# Mutations in a nanobody designed against a TusA-like sulfurtransferase

The target was a TusA-like sulfurtransferase from Gammaproteobacteria.

Target sequence: MTDQSEASQEVHQIDAVGLVCPLPILRFKKRIQGLPSGTQVEFLADDPTGRRDLQALCEITGHRIEWIREEGAGVIRYRICLA

Starting nanobody, numbered sequentially along the chain: EVQLVESGGGVVQPGGSLRLSCAASGFAFGDTNMYWYRQAAGIERELIASITIGGRTNYVDSVKGRFTISRDNSENTMYLQMNSLRAEDTGLYYCAKINEPDPDDDDPRGVGRRVWGQGTLVTVSS

Predicted structure:
């Protein structure tokens, strides 16, 4: 998209806000299919139980959560480097 | 082509009300979470309200009880009703969505990223 409001390059965004367990993890898994090792993604969710599930998935798969940011309005953003 | 156009901003006294609109086109609006952000005379936009595909809403504490986000999927429009406005609410208001690639999409070069409107200015001043 070319427009004047574009300030910087964003990484892949995966929006799972509004989904409840197990749907956020399933969406994450589907959306990362085919992405190369080392790809950075940002995953958004507001399910209060989903942090532990995502952490467990990343431990098993080798994906690395680089940071977690609470954005407000119940939204949590995870920066993840894919294995 | 995705477009988001905010409108409804203006100058209002403390305690007043405004209704903002976000007209959307170029995507399946009813299948998309939508967000309002604001940017005060500062450096970064802040998320203030969200509305999911199913209509569930969330707000930051500073606007809870005063602002109401809503959507009309038949008109591809999101709204922000702002009541009991305060000087601290002054700023540029943006609607936003995330443009996500679909793994089944014919164009695999698509990259999910946040898309913004141009913003509408709200000034709360006596």
């Amino acid at each position: 998209m070319t427009d004047q409001s574009e300030a910087s390059q964003e990484v892949h965004q995966i929006d799972a806000v509004g989904l409840v367990c197990p749907l956020p993890i399933l969406r994450f898994k589907k959306r990362i299919q085919g992405l190369p090792s080392g790809t950075q993604v940002e995953f958004l969710a507001d399910d209060p139980t989903g942090r532990r599930d995502l952490q467990a998935l990343c431990e098993i798969t080798g994906h690395r959560i680089e940071w977690i940011r609470e954005e407000g309005a119940g939204v949590i953003r995870y920066r993840i480097c894919l294995a | 082509e995705v477009q988001l156009v905010e409108s409804g901003g203006g100058v209002v006294q403390p305690g007043g009300s405004l209704r903002l609109s976000c007209a959307a086109s170029g995507f399946a609006f009813g299948d998309t979470n939508m967000y309002w952000y604001r940017q005060a005379a500062g450096i970064e936009r802040e998320l203030i309200a969200s509305i999911t595909i199913g209509g569930r809403t969330n707000y930051v504490d500073s606007v809870k009880g005063r602002f109401t986000i809503s959507r009309d999927n038949s008109e591809n429009t999101m709204y922000l009703q702002m009541n009991s406005l305060r000087a601290e609410d002054t700023g540029l208001y943006y609607c936003a969505k995330i443009n996500e690639p679909d793994p089944d999409d014919d164009d695999p070069r698509g990259v999910g990223r946040r898309v913004w409107g141009q913003g509408t200015l709200v000034t709360v001043s006596s």

All structures and binding effects described here were predicted by computation, not measured in a laboratory.

## Asn58 to Arg and Ile98 to Tyr

Mutating Asn58 to Arg and Ile98 to Tyr was predicted to strengthen binding. In the binder's CDR3 loop, Tyr98 kept isoleucine's packing against target Gln13, Asp15 and Leu44 and added a hydrogen bond to target Arg77. Position 58, in CDR2, lay against target Ala73 before and after. A ring tipped with a hydroxyl plausibly suited the partly polar patch around Leu44, although neither mutation was tested alone. Both entered the parent sequence.

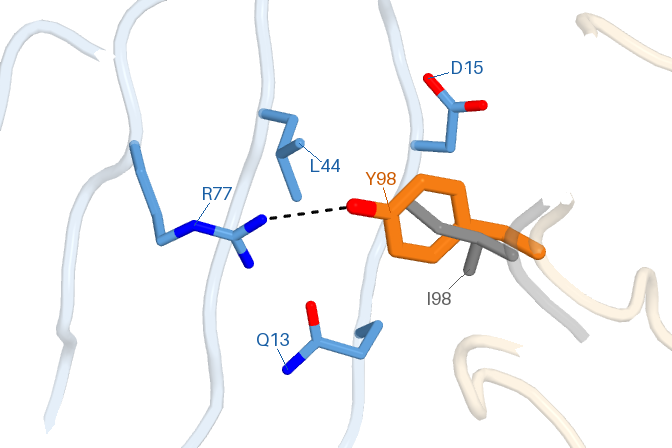
Ile98 to Tyr, with the old side chain in gray, the new one in orange and target Gln13, Asp15, Leu44 and Arg77 in blue. Only one of the repeated predictions is pictured each time, with dashes for its possible hydrogen bonds; some don't hold up in repeat predictions, and the text doesn't count them.

## Val111 to Pro and Arg113 to Tyr

Bearing Val111 to Pro and Arg113 to Tyr, the candidate was predicted to bind much less strongly. Within CDR3, Pro111 rested more fully against target His12 than valine had, while position 113 still only grazed target Gln13. These contacts did not explain the loss, though proline may have constrained the loop unfavorably.

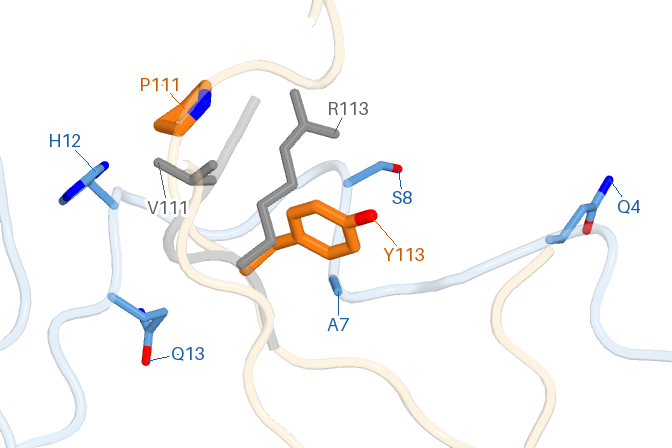
Val111 to Pro and Arg113 to Tyr, with target His12 and Gln13.

## Tyr98 to Ile and Arg114 to Ile

After Tyr98 to Ile and Arg114 to Ile, the binder lost predicted affinity relative to the parent sequence. Ile98 preserved the packing but lacked the hydrogen bond to target Arg77. Ile114, also in CDR3, traded a salt bridge with target Glu10 for packing against Gln13. Either lost polar contact could have mattered.

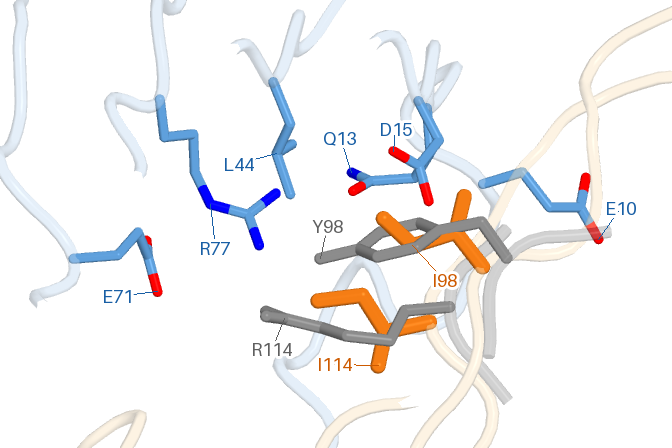
Tyr98 to Ile and Arg114 to Ile, with target Glu10, Gln13 and Arg77.

## Asn33 to Tyr, Pro108 to Tyr and Gly112 to His

Together, Asn33 to Tyr, Pro108 to Tyr and Gly112 to His greatly weakened predicted binding, and the candidate could not be placed reliably on the target. In the parent sequence, Asn33 of CDR1 hydrogen-bonded to target Asp15 and the Val17 backbone. In CDR3, Pro108 touched target Leu35, and Gly112 paired backbone to backbone with target Gln13. Bulky rings may have crowded these close contacts.

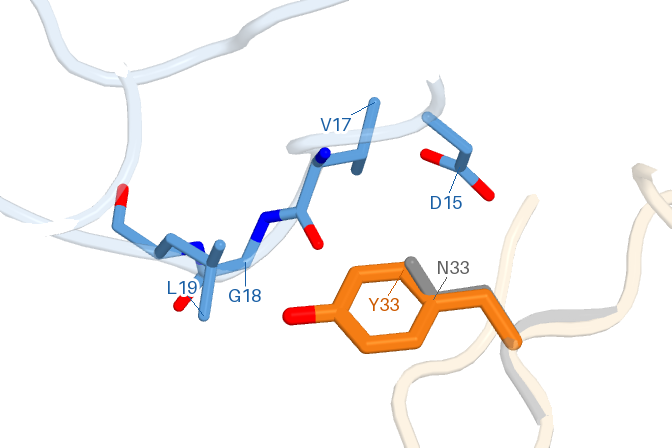
Asn33 to Tyr, overlaid on the parent pose, with target Asp15 and Val17.

## Tyr35 to Arg and Arg56 to His

With Tyr35 to Arg and Arg56 to His, the binder was expected to bind far more weakly, and its orientation was uncertain. Tyr35 in CDR1 had hydrogen-bonded to target Asp15 and packed against Val17, while Arg56 in CDR2 had formed a salt bridge with target Asp46. Arginine may have fitted poorly in the ring's place, and mostly neutral histidine would be a poor salt-bridge partner.

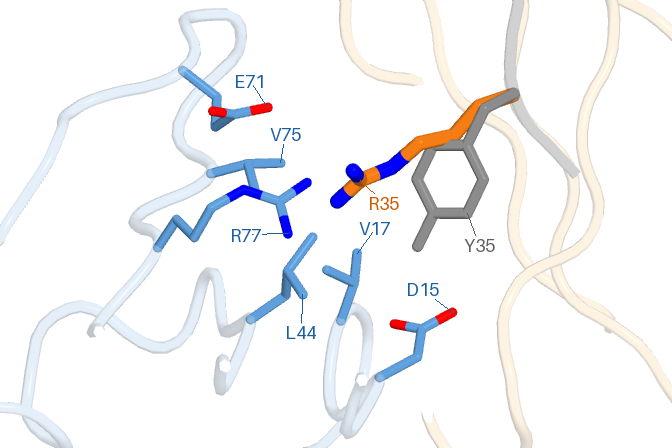
Tyr35 to Arg, overlaid on the parent pose, with target Asp15 and Val17.

## Gly30 to Arg, Arg58 to Asn and Tyr98 to Ile

Following Gly30 to Arg, Arg58 to Asn and Tyr98 to Ile, computed affinity fell. Position 30 in CDR1 made no stable contact in either form, and the other mutations restored the starting residues. The binder shifted and lost its hydrogen bond to target Arg77, again consistent with a useful role for Tyr98.

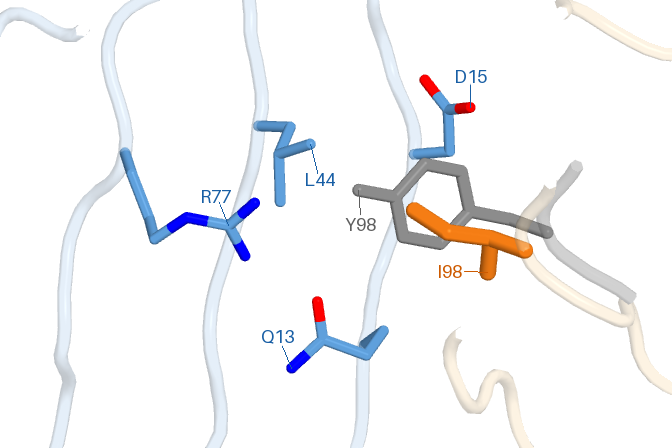
Tyr98 to Ile, with target Gln13, Asp15, Leu44 and Arg77.

## Asn33 to Thr and Tyr35 to Lys

Changing Asn33 to Thr and Tyr35 to Lys sharply weakened modelled binding and left no dependable complex. Both original CDR1 residues had hydrogen-bonded to target Asp15. That aspartate appeared to need well-placed partners more than a nearby positive charge.

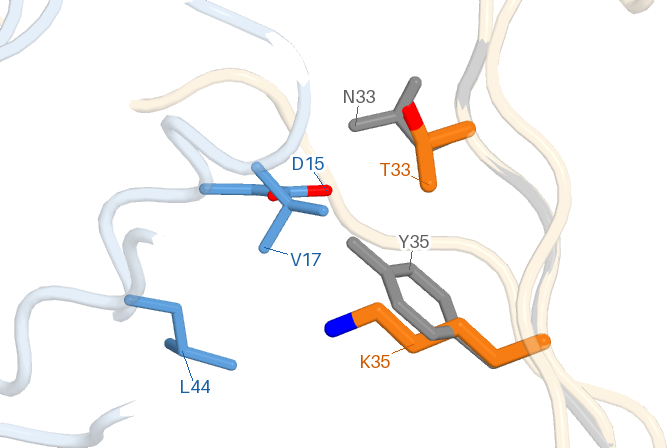
Asn33 to Thr and Tyr35 to Lys, overlaid on the parent pose, with target Asp15 and Val17.

## Arg56 to Tyr and Pro101 to Tyr

Carrying Arg56 to Tyr and Pro101 to Tyr, the candidate was predicted to bind much less strongly, with no clear binding geometry. The mutations removed the charge that had paired with target Asp46 and a CDR3 proline that had rested against target Arg31. Lost attraction or an altered loop shape could have contributed.

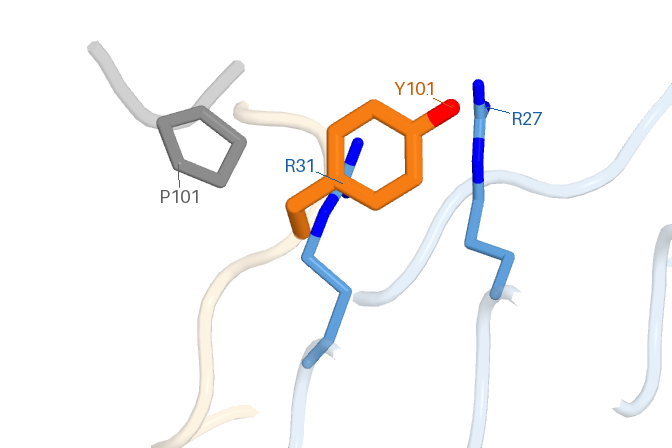
Pro101 to Tyr, overlaid on the parent pose, with target Arg27 and Arg31.

## Tyr59 to Leu and Arg109 to Trp

After Tyr59 to Leu and Arg109 to Trp, the binder showed a loss in predicted affinity. Before and after, position 59 in CDR2 only brushed target Ala73, and position 109 in CDR3 had no lasting contact. The interface offered no explanation.

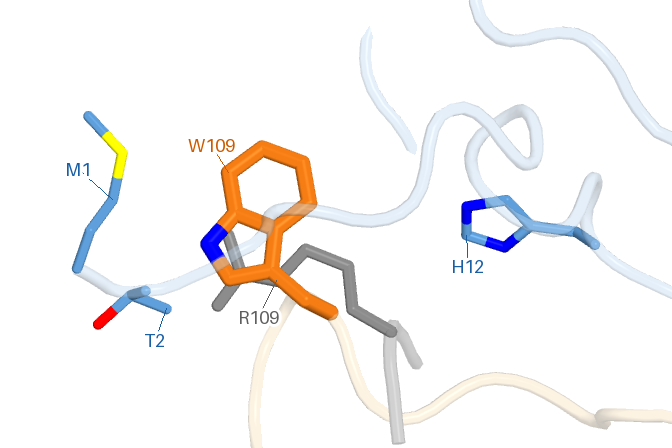
Arg109 to Trp, with target Met1, Thr2 and His12.

## Arg113 to Tyr and Arg114 to Thr

Arg113 to Tyr with Arg114 to Thr was predicted to weaken binding severely, and no reliable arrangement emerged. Binder Arg113 had scarcely reached target Gln13, whereas Arg114 had formed a salt bridge with target Glu10. Losing that bridge may have outweighed any relief of repulsion from nearby target Arg77.

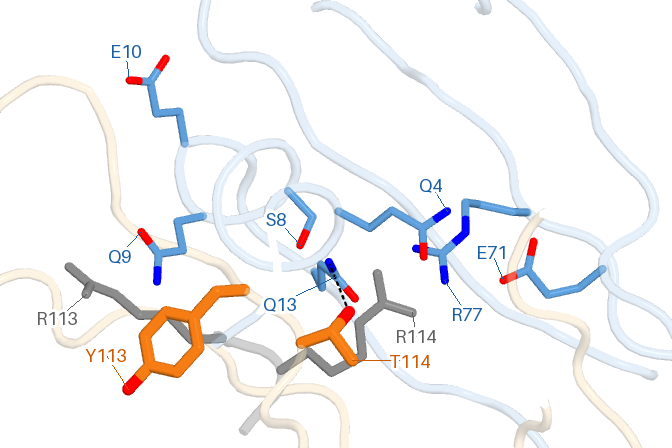
Arg113 to Tyr and Arg114 to Thr, with target Glu10, Gln13 and Arg77.

## Arg56 to Gly and Arg114 to Ser

Bearing Arg56 to Gly and Arg114 to Ser, the binder was expected to bind less strongly. The salt bridges to target Asp46 and Glu10 both disappeared, and the small replacements made little or no contact. Gains elsewhere, including a hydrogen bond from binder Glu100 to the target Asp15 backbone, apparently did not compensate.

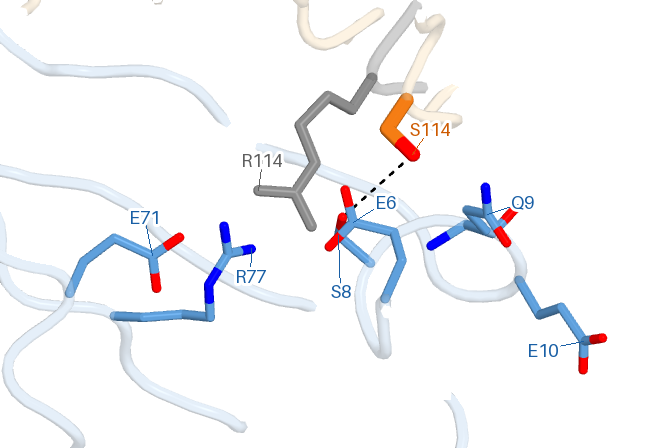
Arg114 to Ser, with target Gln9, Glu10 and Arg77.

## Glu100 to Gln, Gly110 to Lys and Arg113 to Tyr

After Glu100 to Gln, Gly110 to Lys and Arg113 to Tyr, the candidate gained predicted affinity and became the parent sequence. Gln100 replaced salt bridges to target Arg27 and Arg31 with a hydrogen bond and packing against Arg31. Lys110 made no persistent contact and Tyr113 only marginal ones, but binder Arg114 gained a salt bridge with target Glu71. No one of these CDR3 mutations could be credited, although Tyr113, present in two earlier losses, was evidently tolerated here.

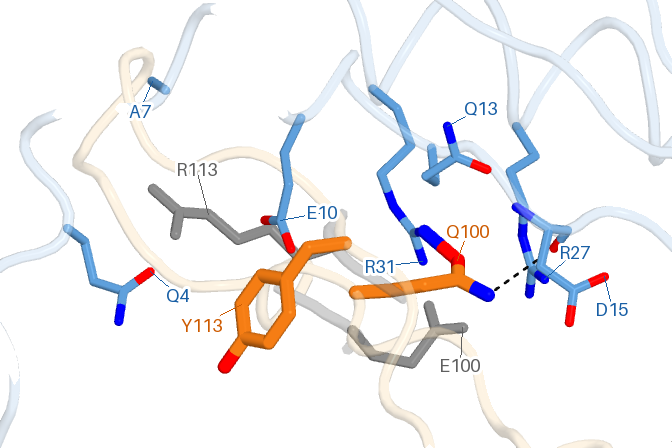
Glu100 to Gln and Arg113 to Tyr, with target Glu10, Gln13, Arg27 and Arg31.

## Asn33 to Ser, Tyr35 to Ala and Tyr98 to Arg

Combining Asn33 to Ser, Tyr35 to Ala and Tyr98 to Arg greatly weakened computed binding, leaving the binder's placement unresolved. The shorter CDR1 side chains probably could not preserve the hydrogen bonds to target Asp15, and Arg98 would have brought a like charge toward target Arg77.

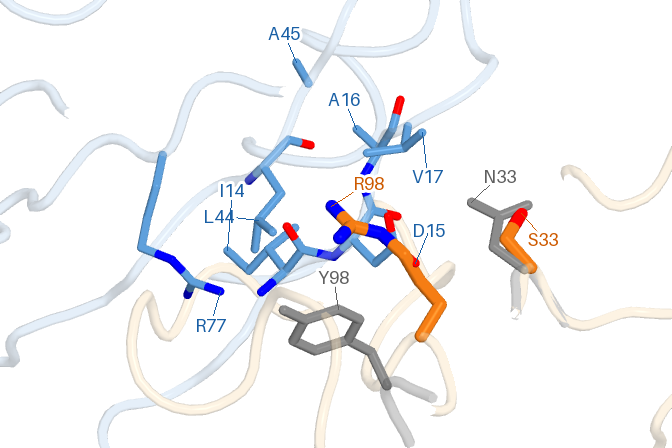
Asn33 to Ser and Tyr98 to Arg, overlaid on the parent pose, with target Asp15, Val17 and Arg77.

## Arg56 to Tyr, Gln100 to Asp and Pro101 to Arg

With Arg56 to Tyr, Gln100 to Asp and Pro101 to Arg, the binder was predicted to bind far less strongly. Asp100 formed a salt bridge with target Arg31, and Arg101 hydrogen-bonded to the target backbone at Arg31 and Gln33. However, position 56 lost its bridge to target Asp46, as did binder Arg114 to target Glu71. Those losses may have outweighed the new contacts.

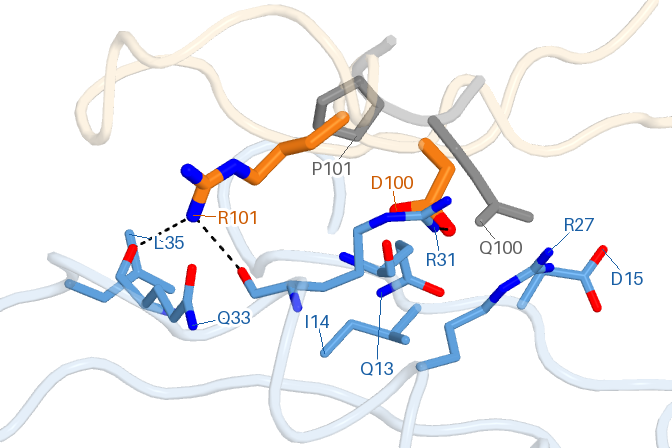
Gln100 to Asp and Pro101 to Arg, with target Arg31 and Gln33.

## Phe29 to Val and Arg58 to Lys

Following Phe29 to Val and Arg58 to Lys, predicted affinity rose, and both mutations joined the parent sequence. Position 29 in CDR1 had no stable target contact in either form. Arg58 had by then acquired a salt bridge with target Asp46, which Lys58 kept while giving up packing against Asp46 and Ala73. The contacts did not account for the gain.

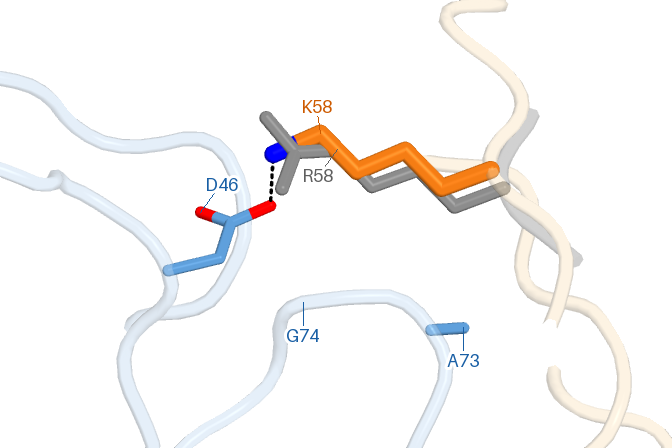
Arg58 to Lys, with target Asp46, Ala73 and Gly74.

## Tyr98 to Leu, Gly112 to Pro and Tyr113 to Asn

Tyr98 to Leu, Gly112 to Pro and Tyr113 to Asn together weakened predicted binding drastically, with no trustworthy complex. Leucine lacked the hydroxyl for bonding to target Arg77. Proline, rigid and without an amide hydrogen, may have disrupted the backbone hydrogen bonds from position 112 to target His12 and Gln13. Binder Tyr113 had made only glancing contact.

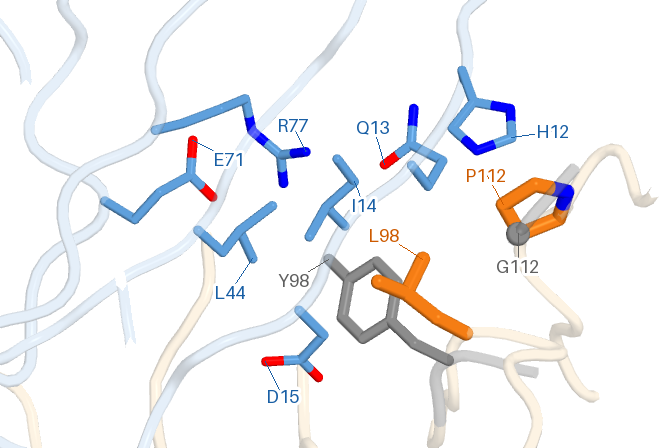
Tyr98 to Leu and Gly112 to Pro, overlaid on the parent pose, with target His12, Gln13 and Arg77.

## The resulting design

The best design carried Phe29 to Val, Asn58 to Lys, Ile98 to Tyr, Glu100 to Gln, Gly110 to Lys and Arg113 to Tyr. It was predicted to bind far more strongly than the starting nanobody, through a confidently modelled interface.

Final sequence: EVQLVESGGGVVQPGGSLRLSCAASGFAVGDTNMYWYRQAAGIERELIASITIGGRTKYVDSVKGRFTISRDNSENTMYLQMNSLRAEDTGLYYCAKYNQPDPDDDDPRKVGYRVWGQGTLVTVSS

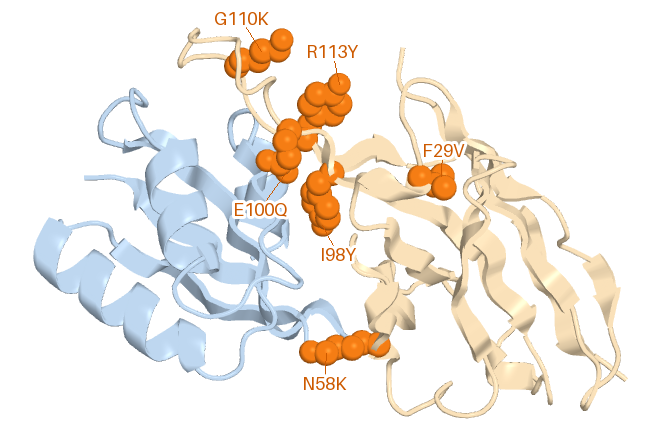
The final complex, with the target in pale blue, the binder in pale orange and side chains that differ from the start as orange spheres.

## What the predictions favored

Along the target's strands, the predictions favored precise hydrogen bonding supported by aromatic packing. Binder Asn33 and Tyr35 engaged target Asp15 and Val17, Tyr98 covered target Gln13, Asp15 and Leu44 while reaching Arg77, and Gly112 paired with the target backbone. Around this core, they favored positive side chains at binder positions 56 and 58 for target Asp46, and at 114 for target Glu10 or Glu71. A neutral amide at binder position 100 sufficed for target Arg31.

Because mutations always came in groups, these preferences remained inferences. The predictions argued against replacing binder Asn33, Tyr35 or Tyr98, removing the charge at 56 or 114, and placing bulk at 112 or proline at 111 or 112.